Interviewer: The target is the pentacotripeptide-repeat region of a PRORP domain-containing protein from Magnoliopsida.

Target sequence: MAGVHQTLALMKASGFPPDNVSCDLIVRALCSSALEDEACELFKEIASSNLKSRSTSPLDMFTFNFLVRHLCKTRAMSTVYEFINEAHALGLEPDLVTYILIDAVCRSKNLREATRLLGVL

Starting antibody Fv: VH: EVQLVQSGAEVKKPGSSVKVSCKASGYNFAFLPINWVRQAPGQGLEWMGEITPLYGPAFYAQKFQGRVTITADKSTSTAYMELSSLRSEDTAVYYCAREDIDILLGDGFAYWGQGTTVTVSS VL: DIQMTQSPSSLSASVGDRVTITCRISENKYNDLAWYQQKPGKAPKLLIYAADKLEDGVPSRFSGSGSGTDFTLTISSLQPEDFATYYCQHEYIGVWTFGQGTKLEIK

Designer: All structures and outcomes here are computed rather than measured, so every effect on binding is a prediction.

Interviewer: Numbering each chain sequentially, with H: for heavy, L: for light and no prefix for the target, what does H:Leu104Glu/L:Glu91Gln do?

Designer: It is strongly disfavored by the calculation, which finds no reliable binding mode. In the starting design, H:Leu104 in CDR-H3 rests against Leu101, and L:Glu91 in CDR-L3 forms a salt bridge with Arg69. The pair puts charge beside a hydrophobic residue and removes it beside an arginine. Either could be costly.

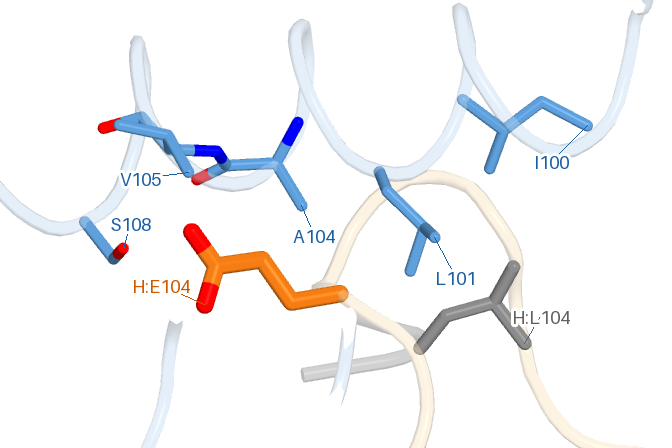
H:Leu104Glu, laid onto the earlier design's pose near Leu101 and Val105, with the old side chain gray, the new one orange and target residues blue. Only one of the repeated predictions is pictured each time, with dashes for its possible hydrogen bonds; the text goes by what most predictions agree on, which may be fewer bonds.

Interviewer: And H:Tyr55Trp/L:Tyr30Gly?

Designer: This is a much poorer predicted binder, with no dependable pose. H:Tyr55 in CDR-H2 lies against Met61 and Phe62 and hydrogen-bonds to Asn65 and Asp95. L:Tyr30 in CDR-L1 hydrogen-bonds to His70 and leans on Lys73 and Thr74. Tryptophan is bulkier and lacks the hydroxyl, while glycine has no side chain, so both sites may suffer.

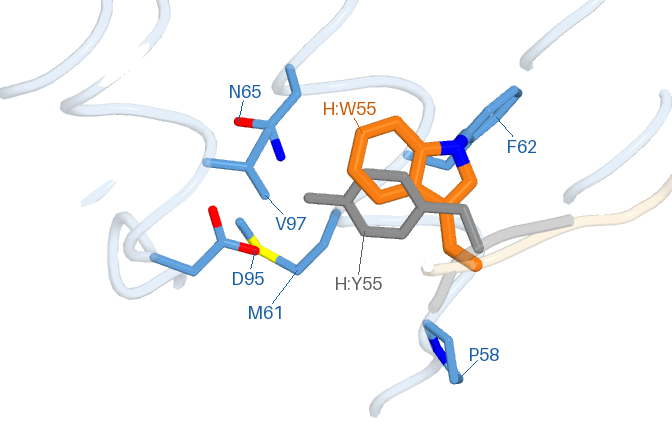
H:Tyr55Trp beside Met61, Phe62, Asn65 and Asp95.

Interviewer: What about L:Ile93Val?

Designer: The calculation favors it, and it becomes the running best. In CDR-L3, isoleucine contacts Arg28, Cys31 and Phe66. Valine keeps Cys31 and Phe66 but exchanges Arg28 for Ser32. Being one carbon smaller, it may let the loop settle more comfortably against these helices.

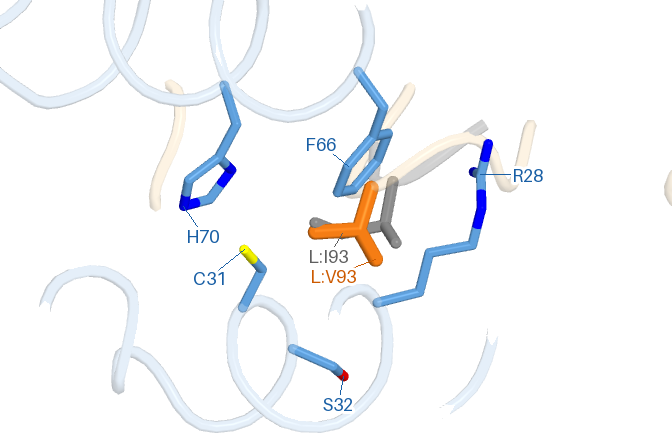
L:Ile93Val among Arg28, Cys31, Ser32 and Phe66.

Interviewer: With that valine in place, how does H:Tyr55Ala/L:Tyr92Trp fare?

Designer: It is predicted to be very harmful, leaving the docking uncertain. In the running best, H:Tyr55 also reaches Pro58 and Val97, and alanine is too small to cover that patch. L:Tyr92 touches Ser32 and hydrogen-bonds to the Cys31 backbone, a bond tryptophan may not reproduce. The effects cannot be separated.

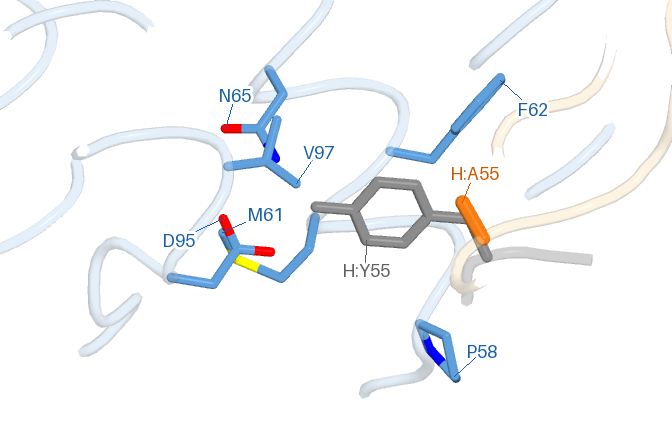
H:Tyr55Ala with Pro58, Met61, Phe62 and Val97.

Interviewer: What happens with H:Asp102Glu/L:Tyr92Phe?

Designer: The result is a poorer predicted binder. H:Asp102 in CDR-H3 forms a salt bridge with Arg107, whereas the longer glutamate only grazes Arg107 and Ala104. L:Phe92 still meets Ser32 but, without a hydroxyl, loses the bond to the Cys31 backbone. Either polar loss could contribute.

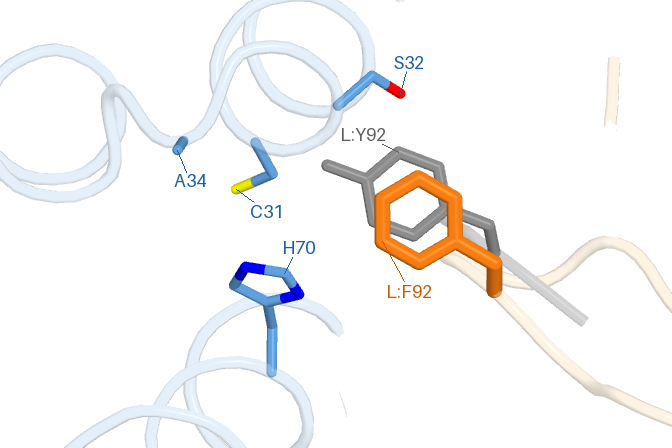
L:Tyr92Phe near Cys31 and Ser32.

Interviewer: And L:Tyr92Leu/L:Val93Ile?

Designer: The calculation heavily disfavors it and cannot place the antibody reliably. Leucine removes the ring and hydroxyl that meet Ser32 and Cys31, while isoleucine undoes the earlier gain. The starting design docks with isoleucine, so I suspect the leucine or the combination.

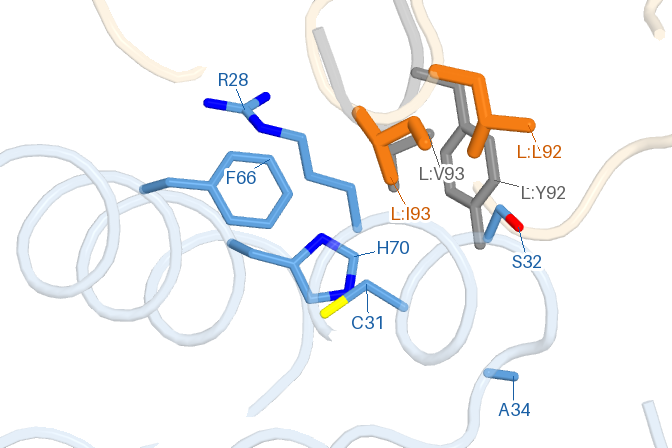
L:Val93Ile and L:Tyr92Leu near Cys31, Ser32 and Phe66.

Interviewer: How about H:Tyr55Ser/L:Tyr30Leu?

Designer: The pair is predicted to be severely harmful, and no trustworthy complex emerges. Serine keeps a hydroxyl but is probably too short to reach Asn65 and Asp95. Leucine keeps hydrophobic bulk, but its side chain cannot hydrogen-bond to His70. Each preserves only part of what tyrosine offers.

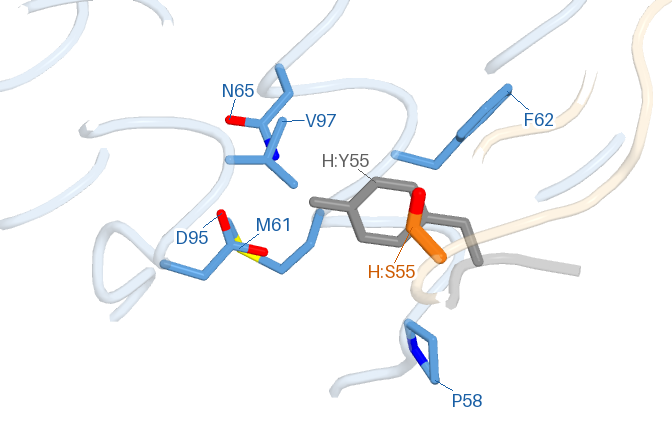
H:Tyr55Ser with Phe62, Asn65 and Asp95.

Interviewer: What does H:Leu104Ile do?

Designer: It is predicted to be harmless, with no gain, so leucine stays. Isoleucine loses the contact with Leu101 but keeps this position's backbone hydrogen bond to Arg69. That suggests the Leu101 contact is dispensable, at least with a similar hydrophobic side chain.

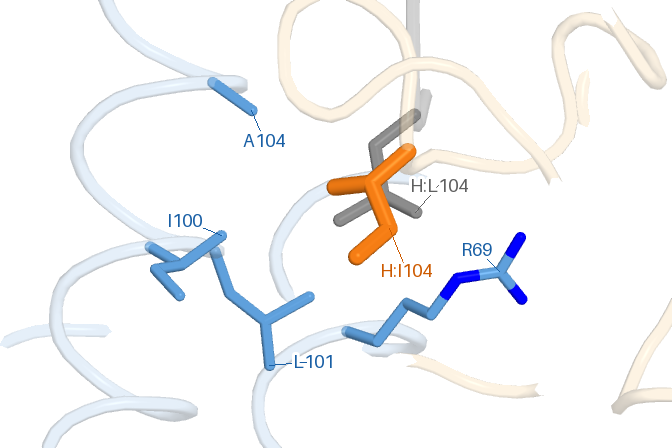
H:Leu104Ile near Arg69 and Leu101.

Interviewer: And H:Thr52Leu?

Designer: That one is disfavored by the calculation. Threonine in CDR-H2 only brushes Phe62, and leucine makes fuller contact, but nearby H:Tyr55 loses its hydrogen bond to Asn65. The extra bulk may displace the tyrosine, so a new hydrophobic contact comes at a neighbor's expense.

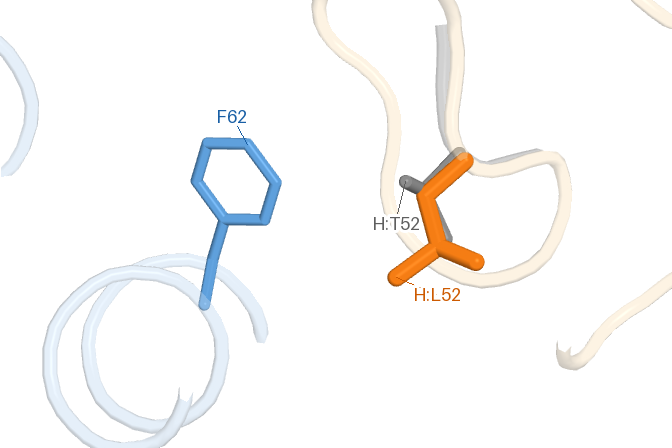
H:Thr52Leu beside Phe62.

Interviewer: What comes of H:Pro57Gly/H:Asp102Glu?

Designer: It is a much better predicted binder and becomes the running best. H:Pro57 sits against Leu59, whereas glycine just skims Leu59 and Phe62. H:Glu102 lies along Arg107 without the former salt bridge. Elsewhere, H:Thr52 closes on Phe62 and H:Phe59 gains Leu25, while H:Leu104 leaves Leu101. Replacing a rigid proline may let CDR-H2 fit more closely, though neither mutation is tested alone.

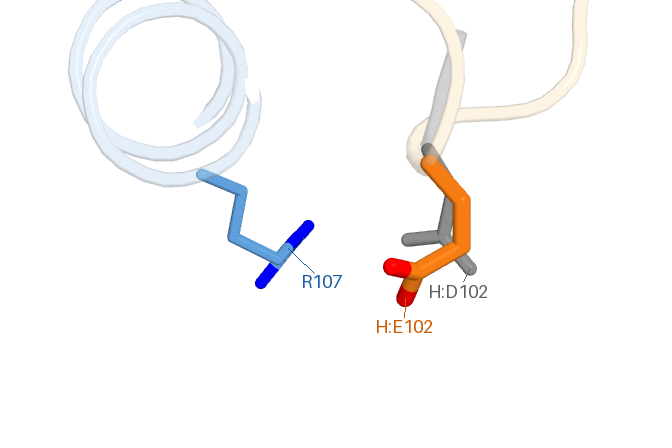
H:Asp102Glu next to Arg107.

Interviewer: Carrying both forward, what about L:Tyr30Asn/L:Glu91Tyr?

Designer: The calculation disfavors it. L:Asn30 makes no lasting contact, giving up His70, Lys73 and Thr74. L:Tyr91 lies against Arg69 and Lys73 but cannot replace the salt bridge to Arg69. The H:Asp107 bridge to Lys73 and the L:Tyr92 bond to Cys31 also disappear, suggesting the disturbance spreads to neighboring loops.

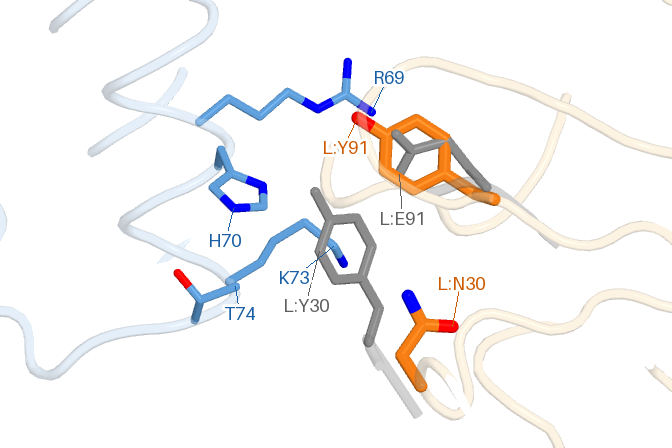
L:Glu91Tyr and L:Tyr30Asn near Arg69, His70, Lys73 and Thr74.

Interviewer: How does H:Phe31Tyr compare?

Designer: The calculation is indifferent, and phenylalanine stays. This CDR-H1 ring covers Leu96 and Val97, and tyrosine keeps both while adding Ile100. The H:Asp107 bridge to Lys73 is lost, which may offset the addition. Either ring appears to suit this hydrophobic patch.

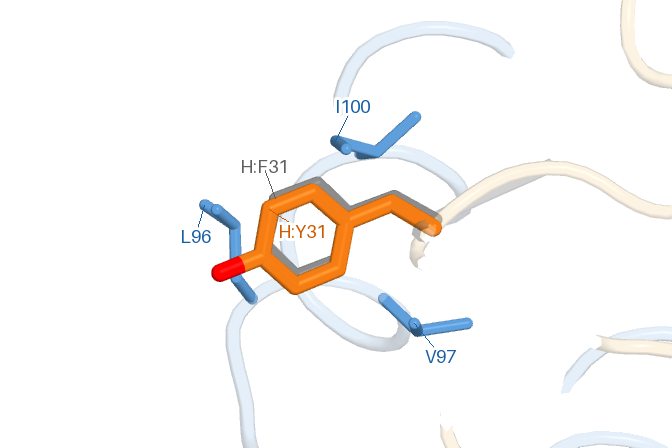
H:Phe31Tyr against Leu96, Val97 and Ile100.

Interviewer: And H:Tyr55Ile/H:Leu105Tyr?

Designer: It is a far poorer predicted binder, without a credible pose. Isoleucine cannot supply the H:Tyr55 hydrogen bonds to Asn65 and Asp95. H:Leu105 in CDR-H3 nestles among Cys72, Lys73 and Val105, its backbone bonding to Lys73, and a tyrosine might crowd that site. Either could be responsible.

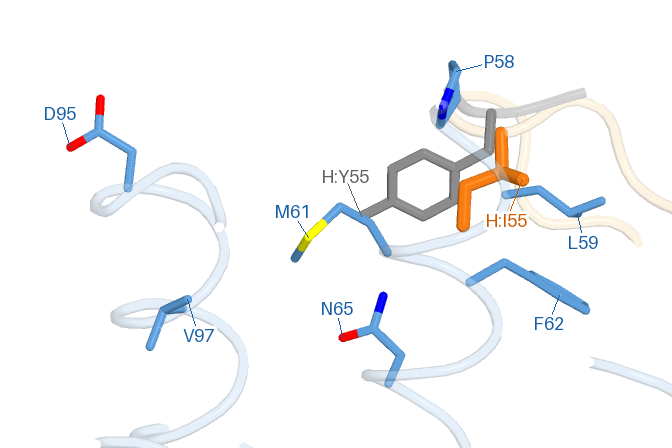
H:Tyr55Ile with Met61, Phe62, Asn65 and Asp95.

Interviewer: What about H:Phe59Tyr?

Designer: It is predicted to be harmless but no help, so it is not kept. Both rings rest against Leu25 and Arg28 from CDR-H2, and the hydroxyl adds no evident interaction.

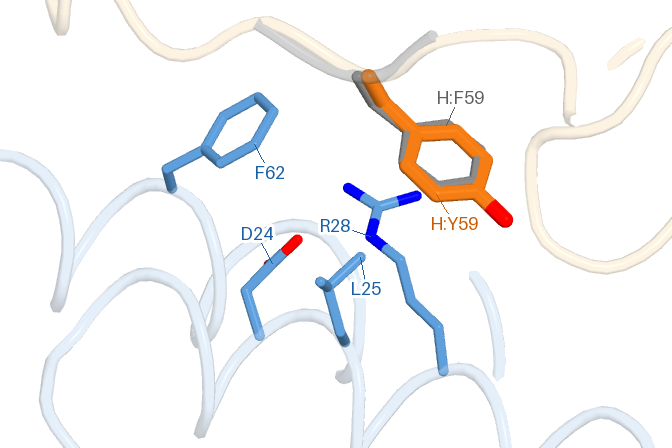
H:Phe59Tyr beside Leu25 and Arg28.

Interviewer: And H:Phe59Met?

Designer: Methionine is predicted to be harmful. It keeps Arg28 but loses Leu25, and the H:Asp107 bridge to Lys73 also goes. Together with the tyrosine result, this suggests that a flat ring spans Leu25 and Arg28 better than a flexible chain does.

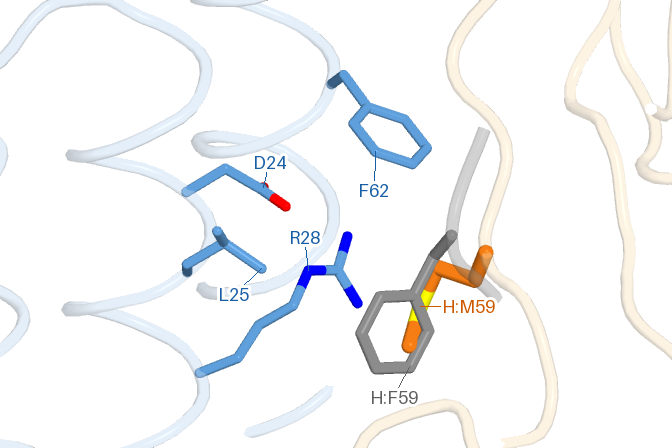
H:Phe59Met near Leu25 and Arg28.

Interviewer: What does L:Asp32Gln/L:Tyr92Trp do?

Designer: It is about as good a predicted binder, and the running best stands. L:Gln32 in CDR-L1 gives up the salt bridge to Lys73. L:Trp92 trades backbone bonds with Cys31 and Ser32 for contact with His70 and Thr74, and H:Leu104 regains Leu101. The H:Glu99 bridge to Arg69, the H:Asp107 bridge to Lys73 and the L:Tyr30 bond to His70 all vanish. New packing may compensate, but the contacts do not readily explain the even result.

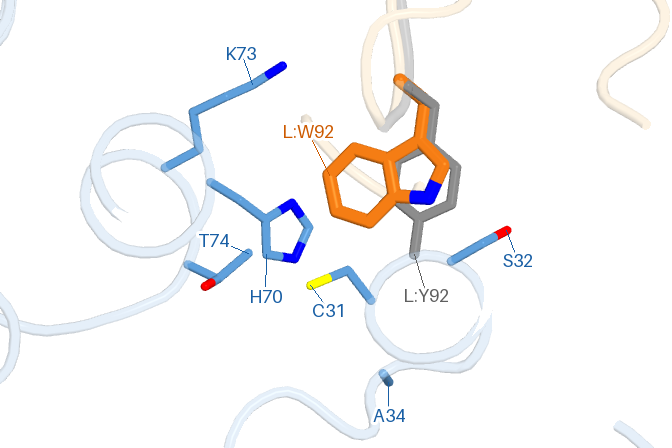
L:Tyr92Trp among Cys31, Ser32, His70 and Thr74.

Interviewer: And H:Gly57Pro/H:Gly106Leu?

Designer: The calculation strongly disfavors it. Proline presses on Leu59 and Phe62, but H:Thr52 loses Phe62 and H:Phe59 loses Leu25, reversing the earlier gains. In CDR-H3, H:Gly106 lightly touches Arg69 and Lys73, whereas leucine meets Ser108. This fits the idea that proline holds CDR-H2 back, although the leucine could also be to blame.

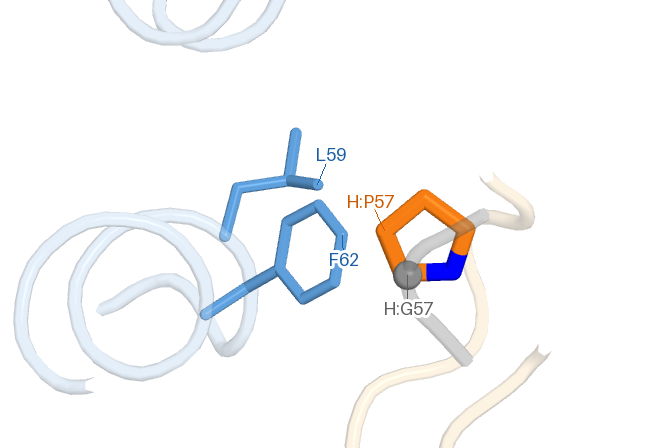
H:Gly57Pro beside Leu59 and Phe62.

Interviewer: Which design is best overall?

Designer: The one carrying H:Pro57Gly/H:Asp102Glu/L:Ile93Val. It is a much better predicted binder than the start, and its interface is modeled with confidence.

Final sequence: VH: EVQLVQSGAEVKKPGSSVKVSCKASGYNFAFLPINWVRQAPGQGLEWMGEITPLYGGAFYAQKFQGRVTITADKSTSTAYMELSSLRSEDTAVYYCAREDIEILLGDGFAYWGQGTTVTVSS VL: DIQMTQSPSSLSASVGDRVTITCRISENKYNDLAWYQQKPGKAPKLLIYAADKLEDGVPSRFSGSGSGTDFTLTISSLQPEDFATYYCQHEYVGVWTFGQGTKLEIK

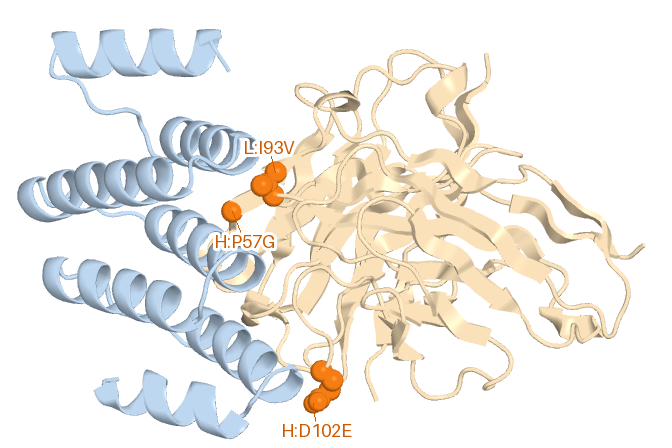
The whole final complex, with the target pale blue, the binder pale orange and side chains that differ from the start as orange spheres.

Interviewer: What does this target want from a binder?

Designer: The predictions favor tyrosine at H:55, combining a ring against Pro58, Met61, Phe62 and Val97 with hydrogen bonds to Asn65 and Asp95. Every variant replacing it loses a reliable pose, though each carries a second mutation. Tyrosine at L:30, facing His70, also looks valuable, with the same caveat about paired mutations.

They favor phenylalanine or tyrosine at H:31 for Leu96 and Val97, and at H:59 for Leu25 and Arg28. L:Val93 suits Cys31 and Phe66, H:Leu105 sits by Cys72 and Val105, and H:104 accepts leucine or isoleucine. L:Tyr92 bonds to the target's backbone, though tryptophan is tolerated in one combination.

The best design meets Arg69 with H:Glu99 and L:Glu91, and Lys73 with H:Asp107 and L:Asp32, but not every salt bridge appears essential. Glycine at H:57 is favored together with glutamate at H:102.

The predictions argue against leucine at H:52, methionine at H:59, and restoring H:Pro57 while enlarging H:Gly106. Overall, they favor aromatic rings on the hydrophobic patches, acids near the basic residues, and small side chains where the loops seem to need room.